Designing a minibinder for the strand surface of a cupredoxin-like domain

The site on this cupredoxin-like domain-containing protein from Alicyclobacillus posed a problem of covering apolar surface. Its strands presented valines and aromatic rings, bordered by loops bearing prolines and basic residues, and a helical binder of 74 residues had to fit against both kinds of surface.

Target sequence: MFQRQARTWPRLAAAAAAVWLGAAMAPQAAAHAATVSYRVVTNEITAKQADGSEKQVYRFDPAVYVATEGDDVELHLFGLKGHDHPFVLEGYNLKGVVHRNEETVLRFQADKPGFFRLLCTAHADAAHEGPMEAYLVVVPKRG

Starting binder: MKELAEQFLELVEEVDGDAPPEAVIAFLSFLFPEEEVAKFAVEYRRLMSEGTPESKKEAKNYLINFLREYLERQ

Here is the predicted structure of the unmutated complex.
């Protein structure tokens, strides 16, 4: 059993290496068009205040998305809690609205490294049941 | 995982402004065991919350050293 697997591995690795060698020109950047995808919900947390009252705080869950420079990114944003969540992805200047019980898909290429805030503009700070934020972290490509 | 930590270190060193504390901690939680991140986060948040240029520089150096020590063990 191990001998068959070991022989298969070297041949598959050699084929992968051949494809790598063939990608020395501009199509190598296109061949690196990996897609990273995140499923995100709008969530609501009840926070108890010092006076015993309750306050709702909205958030994106998960709150961090990691990509490498050059990746295609898909954020599948589902409206689980709240009504409409108008949003902006700062730095990429992408905007939209997550409607209640609907999915909004944000598709873009991560073409610059950095930290980029996804913010619901209806819940931008503590006075407005927020800040409802998440972060896209784009790490630089190697090489 | 080693490669991603190296890429993140490069990002942290190149960024002109402050990396958002929540983004840093969430990224580290992606790569590191929860206990290590929790210990790191206590001191990192303390330094960032002081808000002076000096404490923010110290926080950045603390992060850089955390990543470099990890990379030395790899």
């Amino acid at each position: 059993m191990f001998q068959r697997q070991a022989r298969t591995w070297p041949r598959l690795a050699a084929a992968a290496a051949a494809v790598w060698l063939g990608a020395a020109m501009a199509p190598q950047a296109a061949a690196h068009a990996a897609t990273v995808s995140y499923r995100v919900v709008t969530n609501e947390i009840t926070a108890k205040q010092a006076d015993g009252s309750e306050k709702q705080v909205y958030r994106f869950d998960p709150a961090v998305y990691v990509a490498t420079e050059g990746d295609d990114v898909e954020l599948h944003l589902f409206g689980l809690k709240g009504h409409d969540h108008p949003f902006v992805l700062e730095g990429y200047n992408l905007k939209g609205v997550v409607h209640r019980n609907e999915e909004t898909v944000l598709r873009f290429q991560a073409d610059k490294p950095g930290f980029f805030r996804l913010l619901c503009t209806a819940h931008a700070d503590a006075a407005h049941e927020g800040p409802m934020e998440a972060y896209l972290v784009v790490v630089p490509k190697r090489g | 995982m080693k490669e991603l930590a190296e890429q993140f270190l490069e990002l942290v060193e190149e960024v002109d402004g402050d990396a958002p504390p929540e983004a840093v901690i969430a990224f580290l939680s992606f790569l590191f065991p929860e206990e290590e991140v929790a210990k790191f986060a206590v001191e990192y948040r303390r330094l960032m919350s002081e808000g002076t240029p000096e404490s923010k520089k110290e926080a950045k150096n603390y992060l850089i050293n955390f990543l470099r020590e990890y990379l030395e063990r790899q």

All structures were predicted, and every binding outcome was computed from their interfaces rather than measured. The binder began with its first two helices and their connecting loop against the site. Each design added mutations to the baseline, the best binder up to that point.

The first design changed phenylalanine 8 to tryptophan, proline 20 to threonine and alanine 26 to valine. The old ring, in helix 1, had touched target Phe115, Val137 and Val139; the loop proline, Phe115 and Tyr135; and the helix 2 alanine, Val64. Predicted affinity fell steeply. No reliable pose emerged, perhaps because added bulk crowded the interface or the loop lost rigidity.

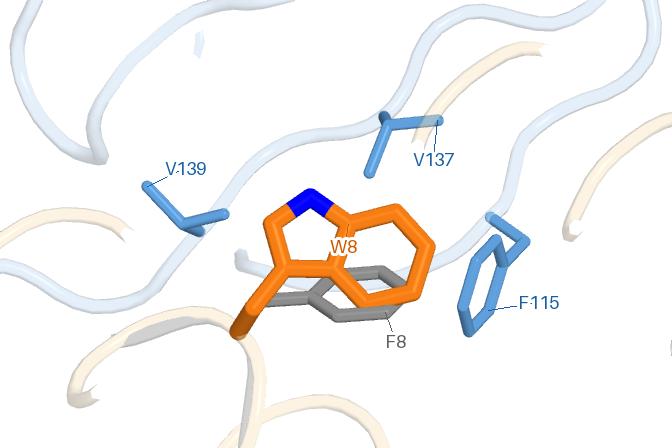
Phenylalanine 8 to tryptophan on the earlier pose, with the old side chain gray, the new one orange, and target Phe115, Val137 and Val139 blue. These views use one predicted model apiece and draw its polar contacts as dashes; only those that persist from model to model count as bonds in the text.

Another design combined glutamine 7 to methionine, alanine 23 to phenylalanine and alanine 26 to leucine. The glutamine had lain against target Val139 and Arg142 and hydrogen-bonded to the Pro140 backbone, while the alanines had covered Phe115, Tyr135 and Val64. This design scored far below the baseline and could not be placed with confidence. Methionine could not replace the amide's hydrogen bond, and the enlarged helix 2 residues may have lacked room.

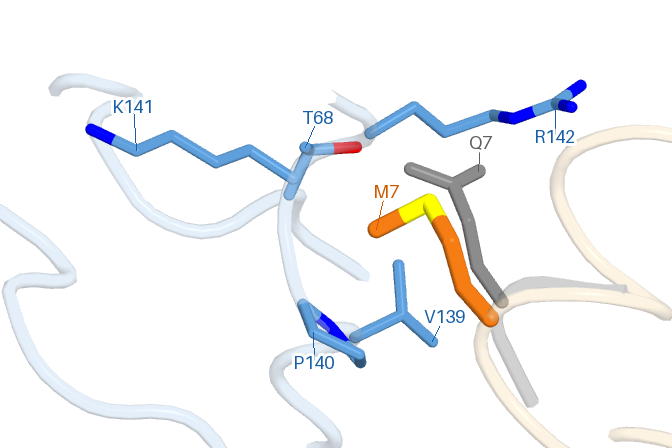
Glutamine 7 to methionine on the earlier pose, near target Val139, Pro140 and Arg142.

Mutating phenylalanine 8 to proline replaced only the ring facing target Phe115, Val137 and Val139. The design was predicted to bind much more weakly. The proline made no lasting contact, the pose shifted, and binder Gln7 lost its hydrogen bond. Proline probably both distorted helix 1 and left apolar surface uncovered.

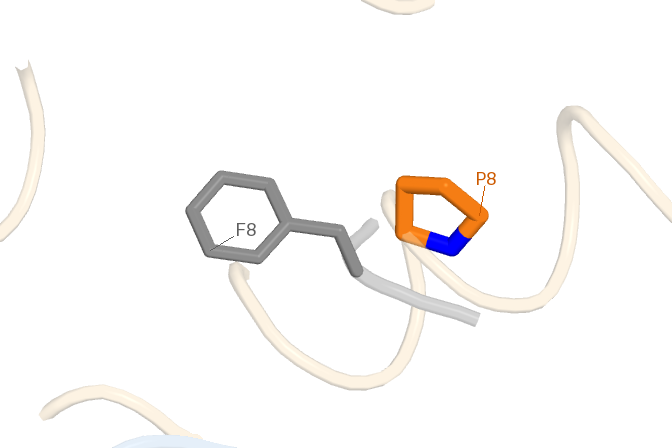
Phenylalanine 8 to proline on the new pose, with no target residue near enough to draw.

Next came valine 15 to phenylalanine and phenylalanine 27 to valine. The loop valine had made no steady contact, whereas the helix 2 ring had met target Val66 and Val137. Predicted affinity rose, and both mutations entered the baseline. Binder Phe15 and Val24 now reached target Phe115, and binder Val27 kept the contact with Val137. Moving bulk from helix to loop may have let the binder close around Phe115, though neither mutation was tested alone.

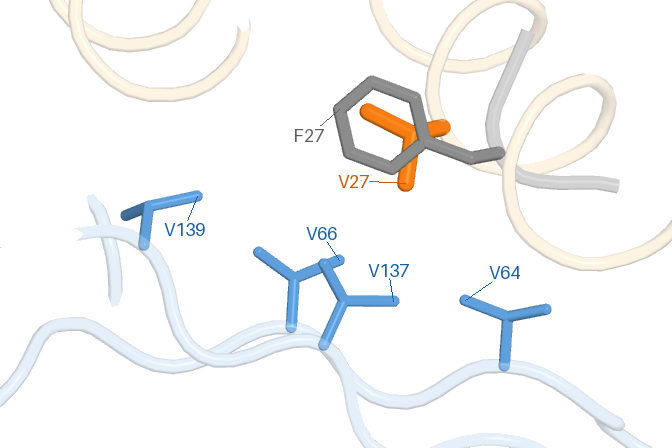
Phenylalanine 27 to valine beside target Val64, Val66, Val137 and Val139.

Farther along helix 2, phenylalanine 30 to arginine replaced a ring resting on target Val66. This mutation was predicted to improve binding and was kept. The arginine still lay against Val66, and binder Glu3 picked up packing with target Arg142. The position plausibly suited a flexible chain better than a ring, with the arginine's methylenes covering the valine and its charge free to stay hydrated.

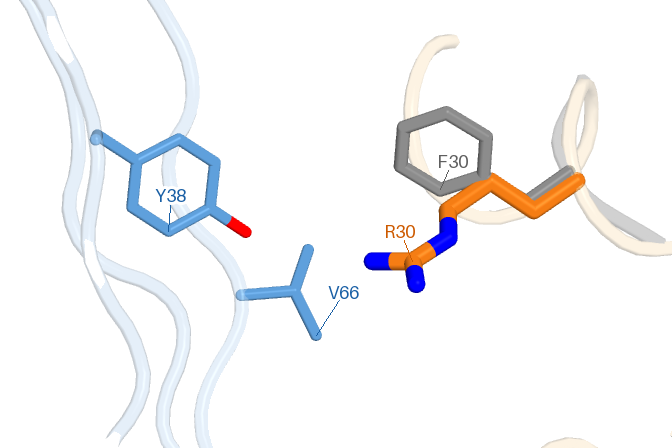
Phenylalanine 30 to arginine on the new pose, near target Tyr38 and Val66.

Leucine 11 to lysine altered a helix 1 residue nestled among target Pro113, Gly114, Phe115 and Val139. It was expected to reduce affinity greatly. No dependable pose was found, probably because burying an ammonium group among those uncharged residues cost too much hydration.

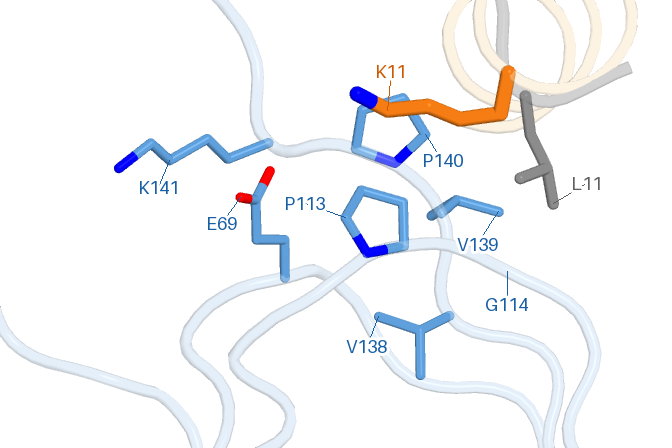
Leucine 11 to lysine on the earlier pose, near target Pro113, Gly114 and Val139.

The following design changed glutamate 3 to aspartate, leucine 11 to glutamate and alanine 19 to tryptophan. The original glutamate had formed a salt bridge with target Arg142, the leucine had filled its apolar patch, and the alanine had touched target Phe115. Predicted affinity dropped sharply. In a different pose, binder Asp3 had no steady partner, Glu11 hydrogen-bonded to target Tyr135, and binder Trp19 spread over target Val64, Phe115, Tyr135 and Val137. These contacts apparently could not compensate for losing the original arrangement.

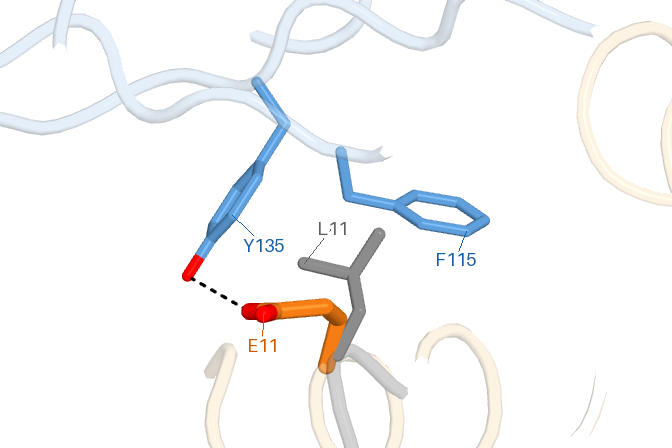
Leucine 11 to glutamate on the new pose, beside target Phe115 and Tyr135.

Leucine 11 to valine was then joined by glutamate 14 to tyrosine and phenylalanine 15 to isoleucine. The leucine and phenylalanine had shared target Gly114 and Phe115, while the glutamate had no regular partner. The design scored far below the baseline. Binder Val11 and Ile15 still met target Phe115, and the tyrosine reached target Pro113 and Pro140, but the pose shifted and binder Gln7 lost its hydrogen bond. The smaller, beta-branched residues may have had the wrong shape despite being apolar.

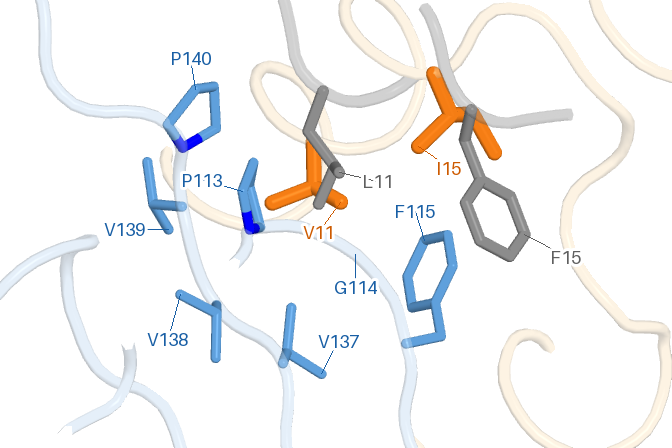
Leucine 11 to valine and phenylalanine 15 to isoleucine, near target Gly114, Phe115, Val137 and Val139.

Glutamate 14 to arginine reversed the charge of that unengaged helix 1 residue. Predicted affinity was about the same, and the baseline stayed. The arginine only grazed target Pro113 and Pro140, presumably too lightly to matter.

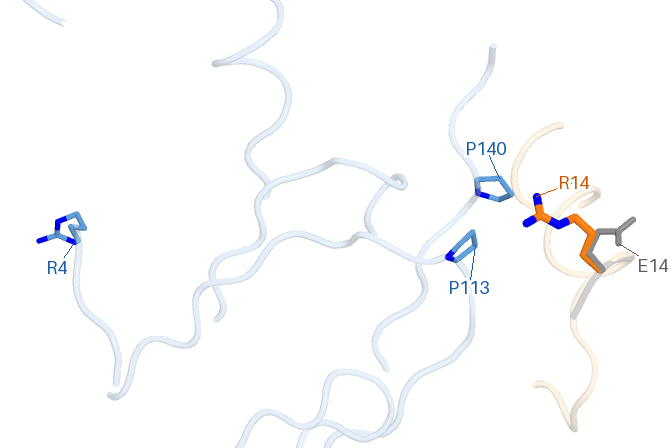
Glutamate 14 to arginine near target Arg4, Pro113 and Pro140.

Glutamate 14 to arginine returned alongside phenylalanine 15 to tryptophan and glutamate 22 to isoleucine. The phenylalanine had covered target Gly114 and Phe115, and binder Glu22 had just brushed target Val64. This design was predicted to bind more tightly, and all three mutations were carried forward. The tryptophan kept the same partners, the isoleucine settled against target Tyr135, and the arginine skimmed target Pro140. Since the arginine alone had been neutral, the gain probably came from the broader ring, the new apolar contact, or both.

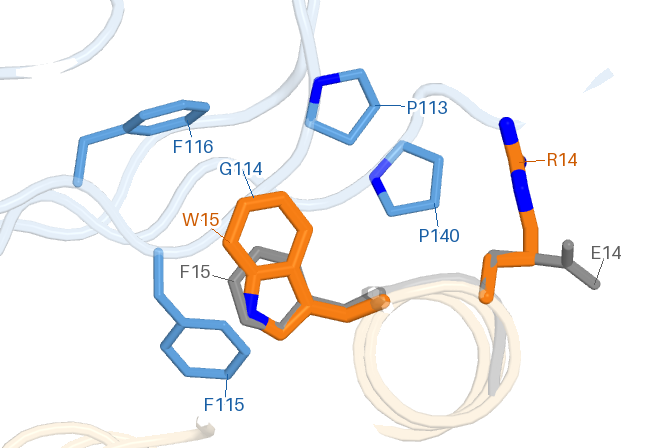
Phenylalanine 15 to tryptophan and glutamate 14 to arginine on the new pose, near target Gly114, Phe115 and Pro140.

In helix 4, arginine 73 to glutamate changed a residue with no sustained target contact. The design scored about level with the baseline and was not adopted. The glutamate found no partner either, which likely explained the indifference to charge.

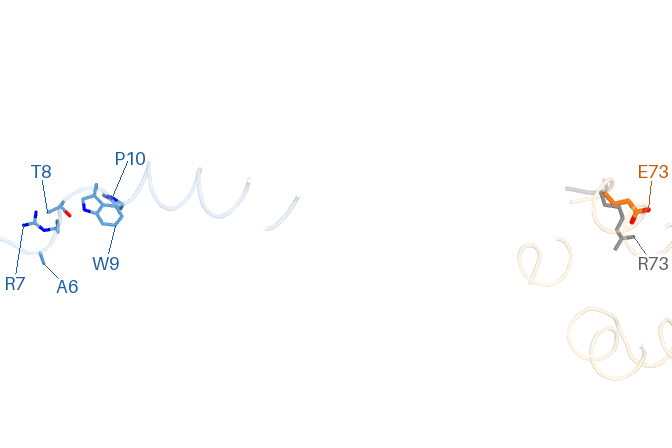
Arginine 73 to glutamate with target Arg7, Thr8 and Trp9.

Glutamate 3 to asparagine removed an acid lying against target Arg142. Predicted binding hardly changed, and the glutamate stayed. The asparagine scarcely reached Arg142, suggesting that this contact contributed little.

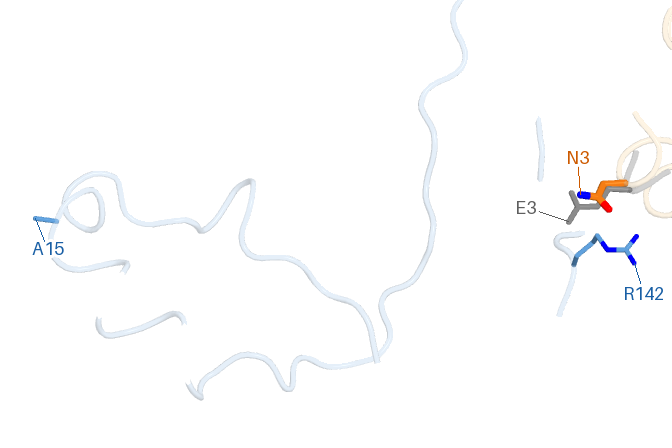
Glutamate 3 to asparagine near target Ala15 and Arg142.

A further design carried leucine 11 to glutamate, alanine 23 to histidine and glutamine 74 to methionine. The leucine had occupied its usual patch, the alanine had faced target Phe115 and Tyr135, and the terminal glutamine had no stable contact. The combination was predicted to impair binding severely and gave no trustworthy pose. Buried charge at position 11 and crowding at 23 were both plausible causes.

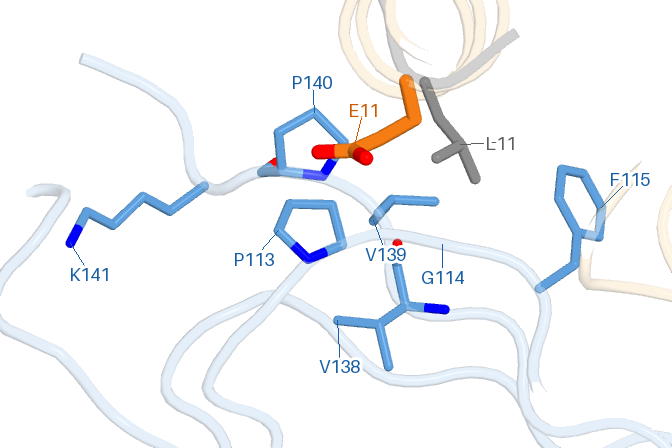
Leucine 11 to glutamate on the earlier pose, among target Pro113, Gly114, Phe115 and Val139.

Helix 2 then received isoleucine 22 to leucine, alanine 26 to glycine and arginine 30 to leucine. The old residues had touched target Tyr135, Val64 and Val66 respectively, and in this baseline the arginine also hydrogen-bonded to target Tyr38. Predicted affinity held roughly steady, and the mutations were not kept. Binder Leu22 reached target Ala63, Glu133 and Tyr135, while positions 26 and 30 made only glancing contact. Gains and losses may have cancelled.

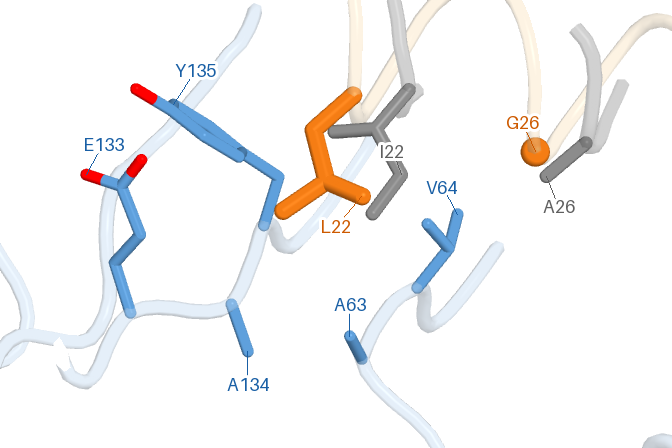
Isoleucine 22 to leucine and alanine 26 to glycine, near target Ala63, Val64, Glu133 and Tyr135.

Arginine 14 to methionine replaced a side chain at the fringe of target Pro140. The design scored close to the baseline, which was retained. The methionine met target Pro113 and binder Leu11 gained target Pro140, but these contacts did not explain the unchanged outcome.

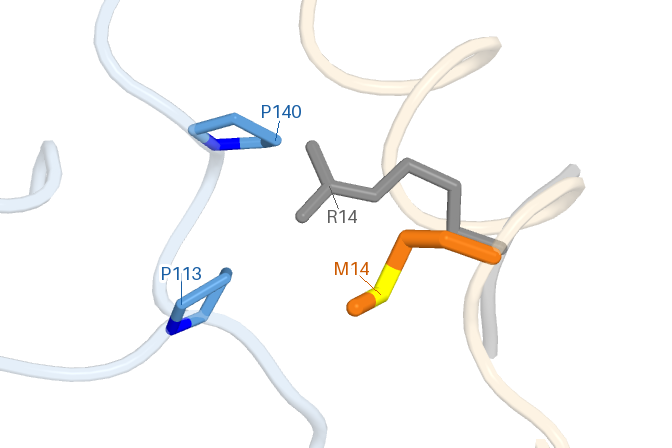
Arginine 14 to methionine beside target Pro113 and Pro140.

Lysine 2 to arginine was paired with alanine 19 to serine. Of the old residues, only the alanine had steadily touched the target, at Phe115. Affinity was expected to stay much the same, and neither mutation was kept. The arginine remained unengaged and the serine still met Phe115, probably because it was nearly as small as alanine.

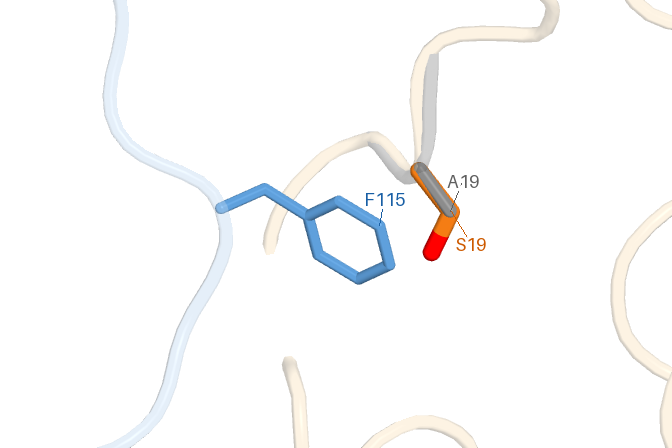
Alanine 19 to serine beside target Phe115.

The best design overall was the tenth, which differed from the start by Arg14, Trp15, Ile22, Val27 and Arg30. It was predicted to bind far more tightly than the starting binder, through a confidently modelled interface.

Final binder: MKELAEQFLELVERWDGDAPPIAVIAVLSRLFPEEEVAKFAVEYRRLMSEGTPESKKEAKNYLINFLREYLERQ

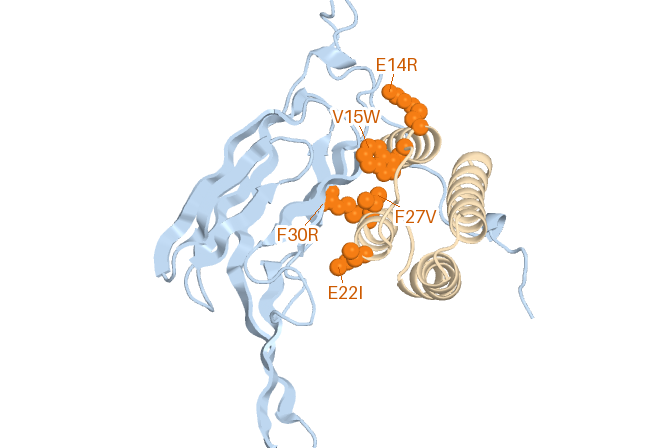
The final complex, with the target pale blue, the binder pale orange and the side chains that differed from the start as orange spheres.

Taken together, the predictions favored close apolar packing around target Phe115 and the nearby valines. On binder helix 1, that meant an aromatic Phe8, an aliphatic Leu11 and the Gln7 amide bonded to the target's Pro140 backbone, with binder Glu6 paired to target Arg142. Beyond that helix, they favored a large aromatic at 15, an aliphatic residue at 22 and a compact valine at 27, each supported only in combination, and arginine over phenylalanine at 30. Binder positions 2, 3, 14 and 73 tolerated some change. The predictions argued against proline at 8 and charge at 11 and, less certainly because other mutations came along, against bulky side chains at 19, 23 and 26.